Nanobody swaps against a bacterial ubiquitin Mut7-C domain-containing protein

Target sequence: MVKVKLHLHLARFGEMGNKEFTINYEENMTLESLLKKLRIPKEEVGMFVVNGRWQDKNYIILDKDSIEIFPVYLGG

Starting nanobody, numbered sequentially rather than by an antibody scheme: QVQLQESGGGLVQAGGSLTLSCAVSGLTDSDSLAGWFRQAPGKEREFVAAIGIFSPPTYYTDSVKGRFTISRDNAKNTVFLQMNSLKPEDTAVYYCAAGEKVYSYRYGGPKINEYWGQGTQVTVSS

The two are predicted to dock like this:
Amino acid sequence: MVKVKLHLHLARFGEMGNKEFTINYEENMTLESLLKKLRIPKEEVGMFVVNGRWQDKNYIILDKDSIEIFPVYLGG
Amino acid sequence: QVQLQESGGGLVQAGGSLTLSCAVSGLTDSDSLAGWFRQAPGKEREFVAAIGIFSPPTYYTDSVKGRFTISRDNAKNTVFLQMNSLKPEDTAVYYCAAGEKVYSYRYGGPKINEYWGQGTQVTVSS
Repeated sequence: MVKVKLHLHLARFGEMGNKEFTINYEENMTLESLLKKLRIPKEEVGMFVVNGRWQDKNYIILDKDSIEIFPVYLGG
Repeated sequence: QVQLQESGGGLVQAGGSLTLSCAVSGLTDSDSLAGWFRQAPGKEREFVAAIGIFSPPTYYTDSVKGRFTISRDNAKNTVFLQMNSLKPEDTAVYYCAAGEKVYSYRYGGPKINEYWGQGTQVTVSS
């Protein structure tokens, strides 16, 4: 199982509208492919944090990872 | 060589304020971020706030938004975290961190090089 937290307005893409949820582990799934699975437009994502570390979109997700996704900043 | 030097931690009563500082040197990429992560006893390290080194944006985790403000002083290459309305739940070791976004030909795309400070303790008493 992989933990996912969607920050700010990205929460609208969460399972049942929840900002925090889990998904099944899939071999060779990247953060970019996770966005596609969640129907999150890549243009809305500003950064990823995985297990308390910054990561890029090409990071390959491991089982039991904790992933946080932040939107591009849209305000002052 | 990227170097991070943090300061400003301490003991404060709930409702109080602290300012953390992090001197950041050696970053060369305009897409670099600097910011703060924290780790409370018995918990995993979590993201707190980040700011672009050479240009905005800013990012905050939900639990600190409206209470914490991240800023930078370009002349001193220093990032600040102003922490207001502190709560006991904010007690943690705060780590300054930098994320340098670089293109890697071997990796075939963008990659994050990360750098970490040694941490500074913030303790909020009830």

All structures and binding effects here are a model's predictions, not measurements.

What does p.Pro57Ala + p.Glu114Asn do to the starting nanobody?

Result: Predicted affinity increases greatly, and this mutant becomes the template. In CDR3, Asn114 gives up the glutamate's salt bridge to target Arg53 but stays against that residue, while also meeting Trp54 and hydrogen-bonding to its backbone. Binder Lys101 gains a salt bridge to target Asp56. In CDR2, Ala57 loses the proline's faint contact with target Tyr73. Neither swap can be credited alone.

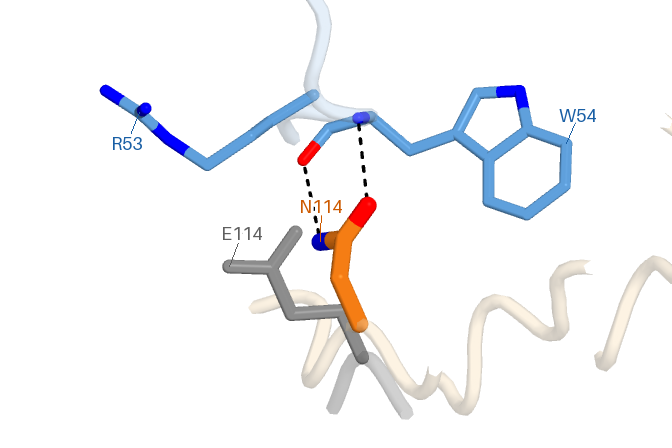
p.Glu114Asn beside target Arg53 and Trp54, with the old side chain gray, the new one orange and target residues blue. Only one of the repeated predictions is pictured each time, with dashes for its possible hydrogen bonds; the discussion ignores those that don't recur across predictions.

How does p.Lys101Arg in CDR3 compare with the template?

Result: Predicted affinity is essentially unchanged. Either positive side chain forms the salt bridge to target Asp56, so Lys101 stays.

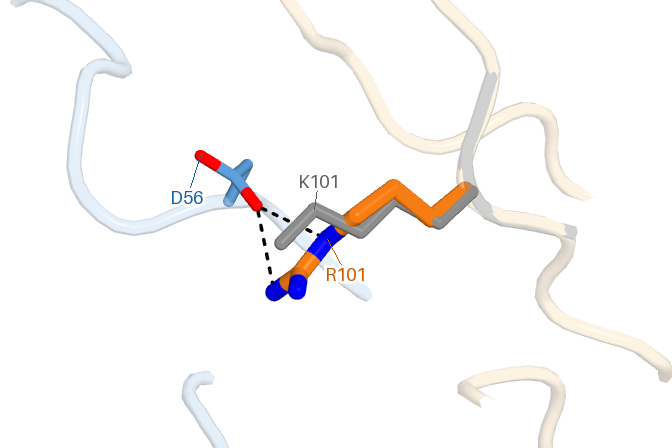
p.Lys101Arg with target Asp56.

What follows from p.Gly35Lys + p.Asn114Thr?

Result: The mutant is far inferior by the score. The model cannot place it reliably, so its contacts are unknown. A lysine at CDR1 position 35 may crowd target Trp54, or threonine may miss Asn114's hydrogen bond.

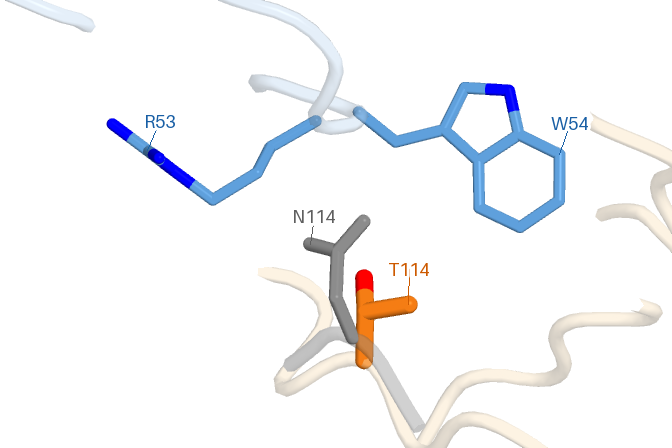
p.Asn114Thr laid onto the template's pose, near target Arg53 and Trp54.

What is the effect of p.Ala97Val at the base of CDR3?

Result: Predicted affinity decreases. Both side chains rest against target Trp54, but the hydrogen bond to target Asn58 passes from binder Tyr107 to Pro110. The branched valine may nudge the loop.

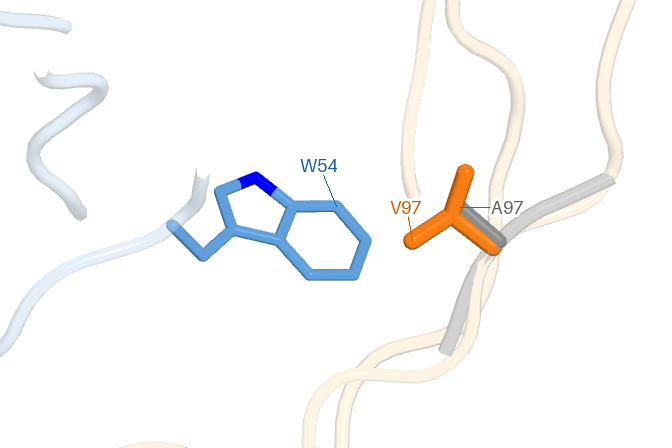
p.Ala97Val with target Trp54.

How does p.Ala50Glu + p.Pro110Leu fare?

Result: It is much less likely to bind, by the model. In CDR2, Glu50 adds a hydrogen bond to target Trp54 and contact with Met47, while CDR3 position 110 stays peripheral. Binder Lys101 loses its salt bridge. Burying a charge among hydrophobic residues could be the cost, though the leucine may contribute.

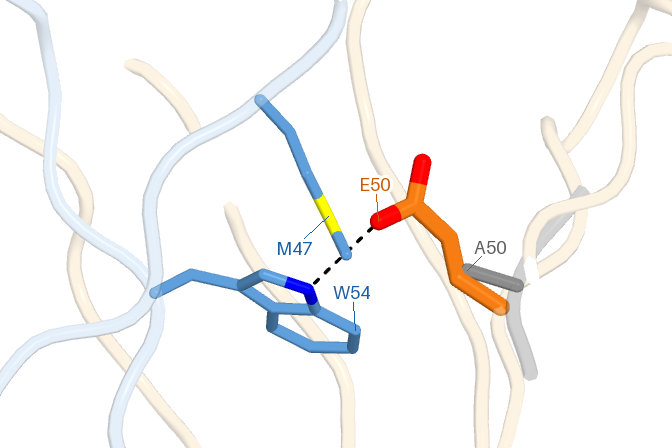
p.Ala50Glu with target Met47 and Trp54.

What happens with p.Thr58Tyr in CDR2?

Result: The score is level, and the template stands. Threonine only grazes target Tyr73, whereas tyrosine lies against Tyr73 and Gly75 and its backbone hydrogen-bonds to that of Tyr73. Added contact here brings no evident benefit.

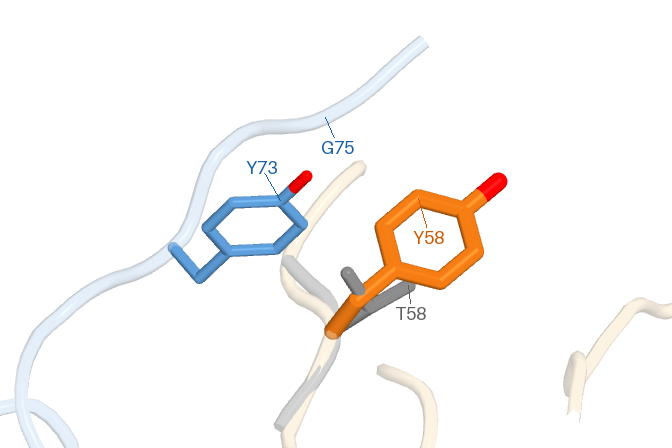
p.Thr58Tyr with target Tyr73 and Gly75.

Where does p.Ile53Val, also in CDR2, rank?

Result: It is superior by the score and becomes the template. Neither side chain keeps contact with the target, so the effect is probably indirect. Nearby, binder Pro56 and Ala57 settle against target Tyr73, although Tyr59 loses a hydrogen bond to the backbone of target Gly46.

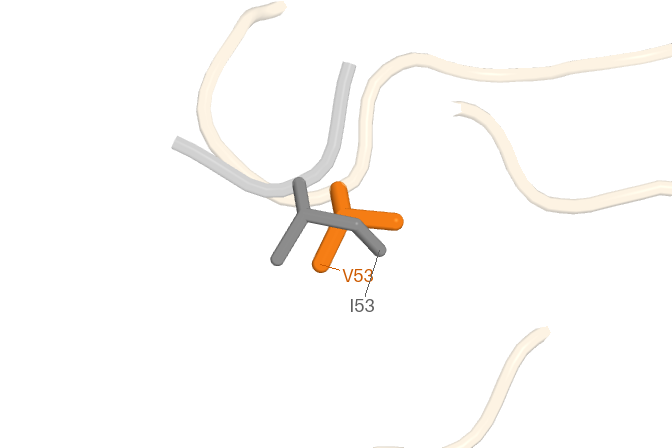
p.Ile53Val, with no target residue close enough to draw.

What does p.Leu33Asn do in CDR1?

Result: Predicted affinity decreases. Leucine lies against target Met47 and Trp54, while asparagine only brushes Trp54. Binder Pro56 and Ala57 also leave target Tyr73. A polar amide seems a poor substitute on this hydrophobic patch.

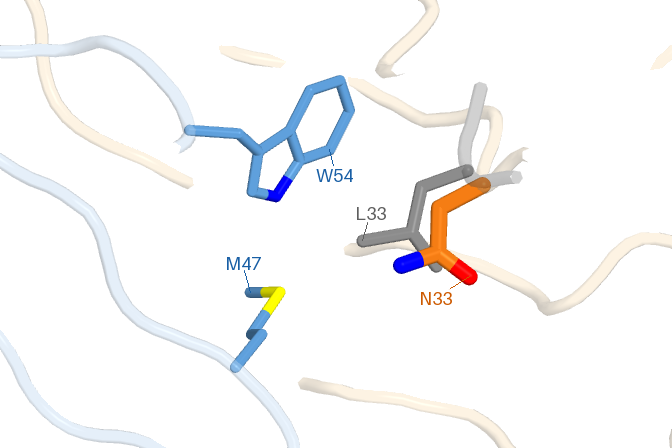
p.Leu33Asn with target Met47 and Trp54.

And what of p.Leu33Glu + p.Tyr107Phe?

Result: The mutant is far inferior by the score. Glu33 likewise gives up the leucine's hydrophobic contacts. In CDR3, Phe107 lacks the tyrosine's hydroxyl and loses both its hydrogen bond and its contact with target Asn58. Either loss could matter.

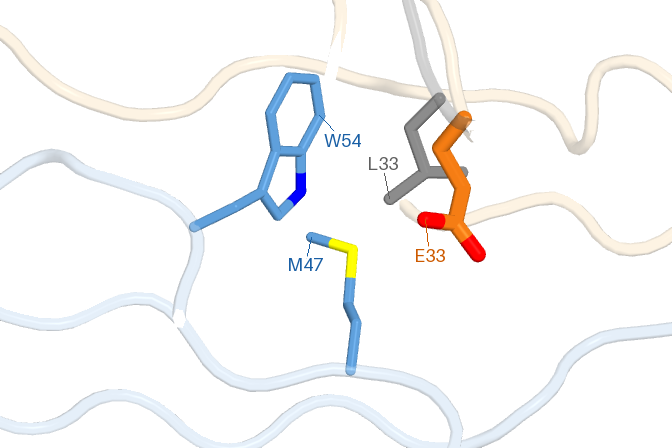
p.Leu33Glu with target Met47 and Trp54.

How does the CDR2 pair p.Pro56Ile + p.Tyr59Lys perform?

Result: Predicted affinity decreases sharply. Ile56 drops the proline's contact with target Tyr73. Lys59 still reaches target Gly46 and Met47 but not Phe70, plausibly because a flexible, charged chain replaces a flat ring.

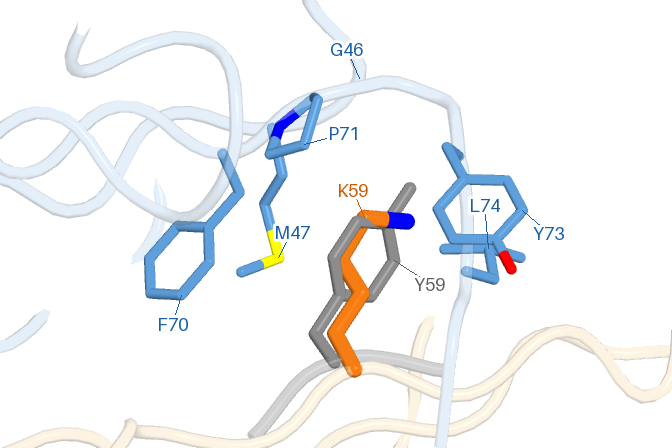
p.Tyr59Lys near target Gly46, Met47, Phe70 and Tyr73.

What does p.Tyr59Val do by itself?

Result: The model makes it much less likely to bind. Valine touches target Met47, Phe70 and Tyr73 but leaves Gly46, and framework Asp62 loses its salt bridge to target Lys5. Hydrophobicity alone appears insufficient here without a ring's broad surface.

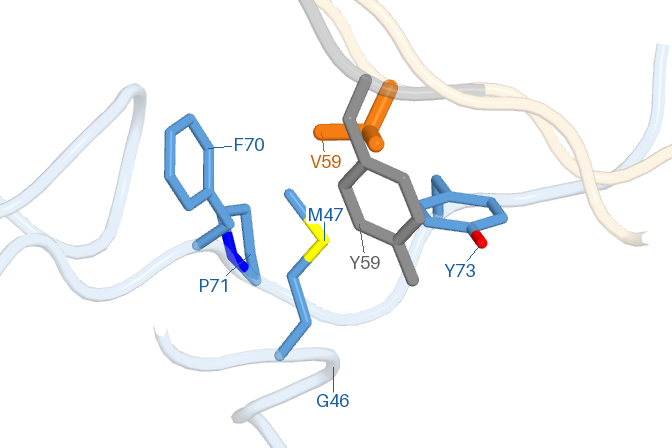
p.Tyr59Val near target Gly46, Met47, Phe70 and Tyr73.

What comes of p.Asn114Phe?

Result: Predicted affinity decreases greatly. Phenylalanine still meets target Arg53 and Trp54, but its side chain cannot hydrogen-bond to the Trp54 backbone. This suggests that the asparagine's bond matters, though the ring's bulk may also interfere.

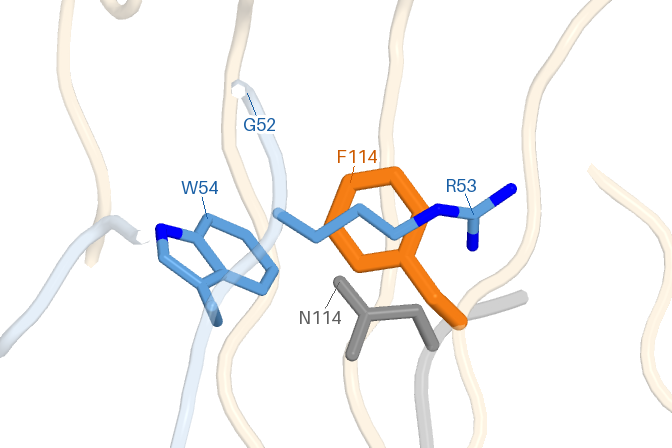
p.Asn114Phe with target Gly52, Arg53 and Trp54.

How does p.Tyr59Trp + p.Gly99Arg compare?

Result: It is more likely to bind, by the model, and becomes the template. Trp59 keeps target Met47 and Phe70, trades Gly46 for Tyr73, and hydrogen-bonds to the Pro71 backbone, as an indole NH can. In CDR3, Arg99 lies against target Trp54, which glycine hardly reached. This mutant cannot separate the two effects.

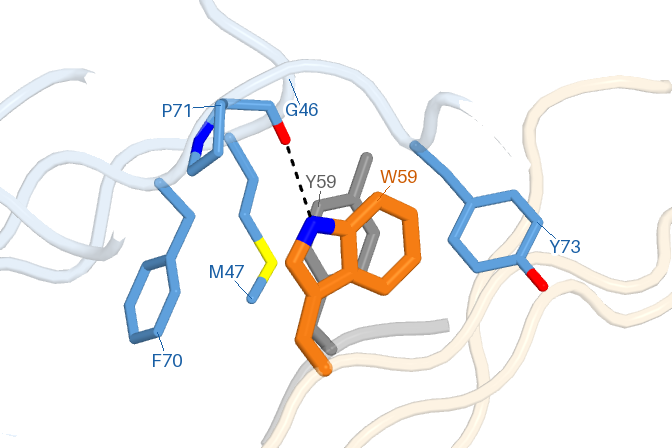
p.Tyr59Trp near target Met47, Phe70, Pro71 and Tyr73.

What is the effect of p.Arg99Asn + p.Ile112Leu in CDR3?

Result: Predicted affinity holds steady, and the template is kept. Asn99 still meets target Trp54. Leu112 covers target Trp54, Gln55 and Asp56 as isoleucine did, though without the backbone hydrogen bond to Asp56. Arginine at 99 looks dispensable.

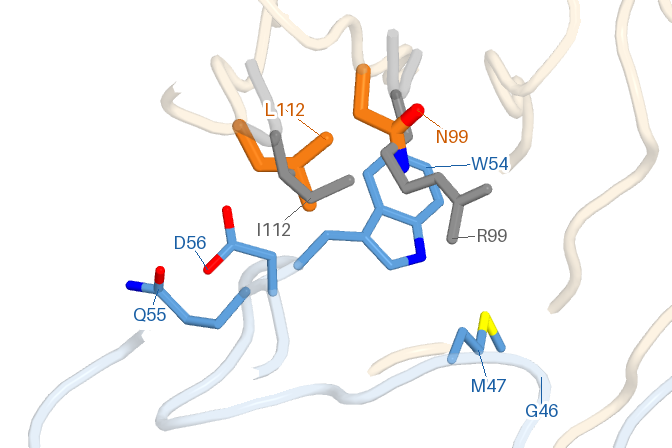
p.Arg99Asn + p.Ile112Leu near target Trp54, Gln55 and Asp56.

What follows from p.Pro56His + p.Trp59Glu?

Result: This mutant is far inferior by the score, and the model finds no dependable arrangement for the complex. Replacing the large ring facing target Met47 and Phe70 with a carboxylate is a plausible cause, but His56 cannot be excluded.

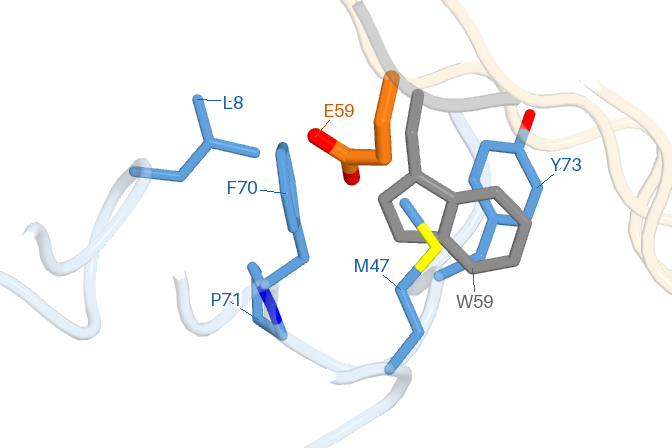
p.Trp59Glu laid onto the template's pose, near target Met47, Phe70, Pro71 and Tyr73.

How does p.Gly35Ser fare?

Result: Predicted affinity decreases steeply. Serine touches and hydrogen-bonds to target Trp54, which glycine only skirted, but binder Ala97 loses Trp54 and Asp62 loses target Lys5. Even a small side chain here may shift how the tryptophan sits.

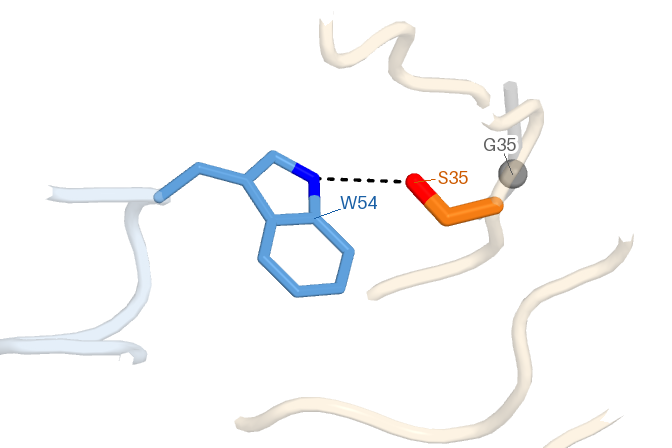
p.Gly35Ser with target Trp54.

What does p.Ala98Gly + p.Ile112Gly do in CDR3?

Result: The score is about the same, so neither swap is kept. Position 98 remains marginal to target Trp54. Gly112 loses the side-chain contacts with target Trp54, Gln55 and Asp56 but retains the backbone hydrogen bond to Asp56. Isoleucine's bulk apparently contributes little.

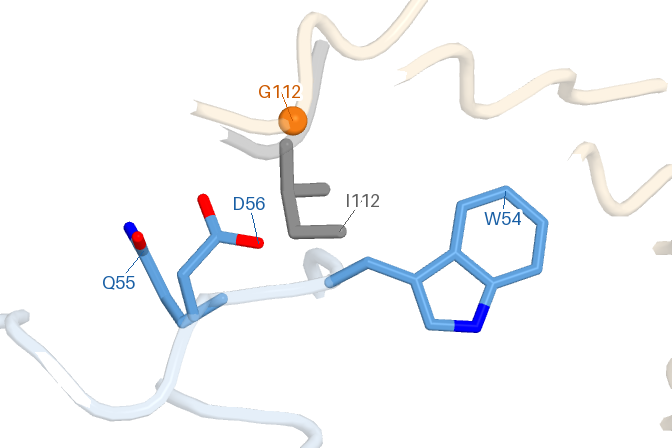
p.Ile112Gly with target Trp54, Gln55 and Asp56.

Where does p.Thr58Ile + p.Pro110Arg rank?

Result: By the model, it is about as likely to bind as the template, which stays. Ile58 grazes target Tyr73 as threonine did, and Arg110 loses the proline's faint contact with target Asp56. Both positions seem to be tolerant edges of the interface.

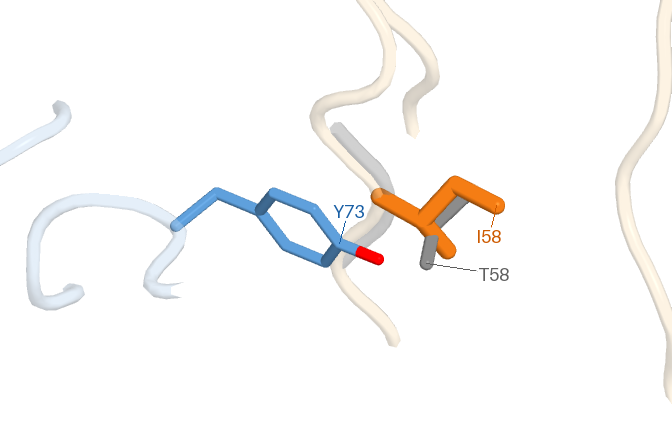
p.Thr58Ile with target Tyr73.

What happens with the reversion p.Trp59Tyr?

Result: Predicted affinity decreases. Tyrosine returns to target Gly46, Met47 and Phe70, giving up Tyr73 and the hydrogen bond to Pro71. Because Arg99 remains, this isolates a benefit of tryptophan, probably from its larger ring and its NH.

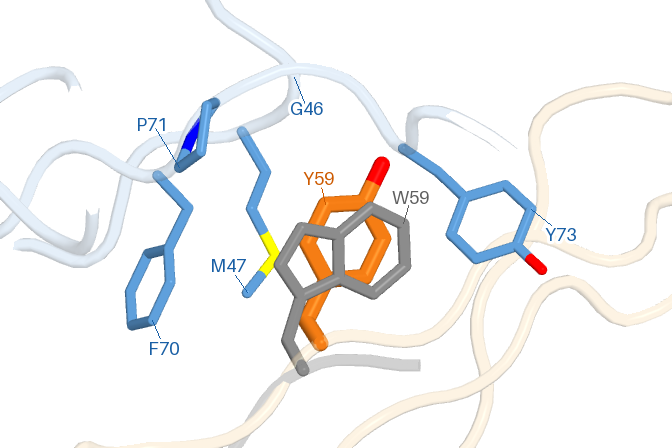
p.Trp59Tyr near target Gly46, Met47, Phe70, Pro71 and Tyr73.

The best design overall carries p.Ile53Val + p.Pro57Ala + p.Tyr59Trp + p.Gly99Arg + p.Glu114Asn. It is far superior to the start by the score, and its interface is confidently predicted.

Final nanobody: QVQLQESGGGLVQAGGSLTLSCAVSGLTDSDSLAGWFRQAPGKEREFVAAIGVFSPATWYTDSVKGRFTISRDNAKNTVFLQMNSLKPEDTAVYYCAAREKVYSYRYGGPKINNYWGQGTQVTVSS

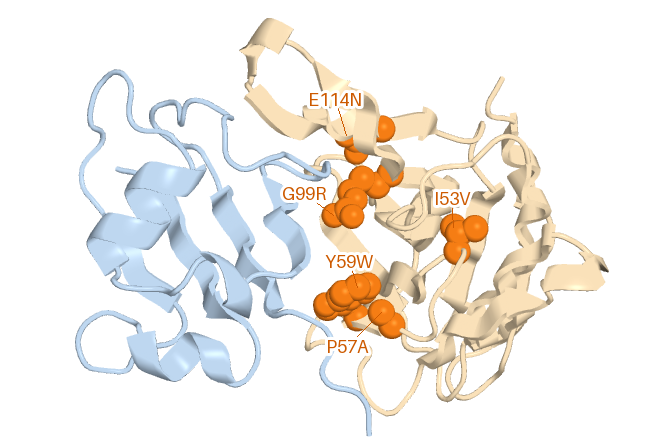
The final complex, with the target pale blue, the binder pale orange and side chains that differ from the start as orange spheres.

The predictions favor a binder that surrounds target Trp54 and covers the hydrophobic surface of Met47, Val49 and Phe70. On the binder, that means hydrophobic Leu33, room left by Gly35 and Ala97, and a large aromatic at 59, with tryptophan ahead of tyrosine. Framework Phe37 and Phe47 complete this surface, though neither was varied. Asn114 supplies a hydrogen bond to the target's Trp54 backbone, and Asp62, also unvaried, pairs with target Lys5 and Lys19. Valine is preferred to isoleucine at binder position 53, while 58, 98, 99, 110 and 112 appear tolerant.

The model disfavors a polar side chain at 33, added bulk at 35 or 97, loss of the ring at 59 and phenylalanine at 114. Charges at 33, 50 or 59 also look unfavorable, though each was tried only alongside another swap.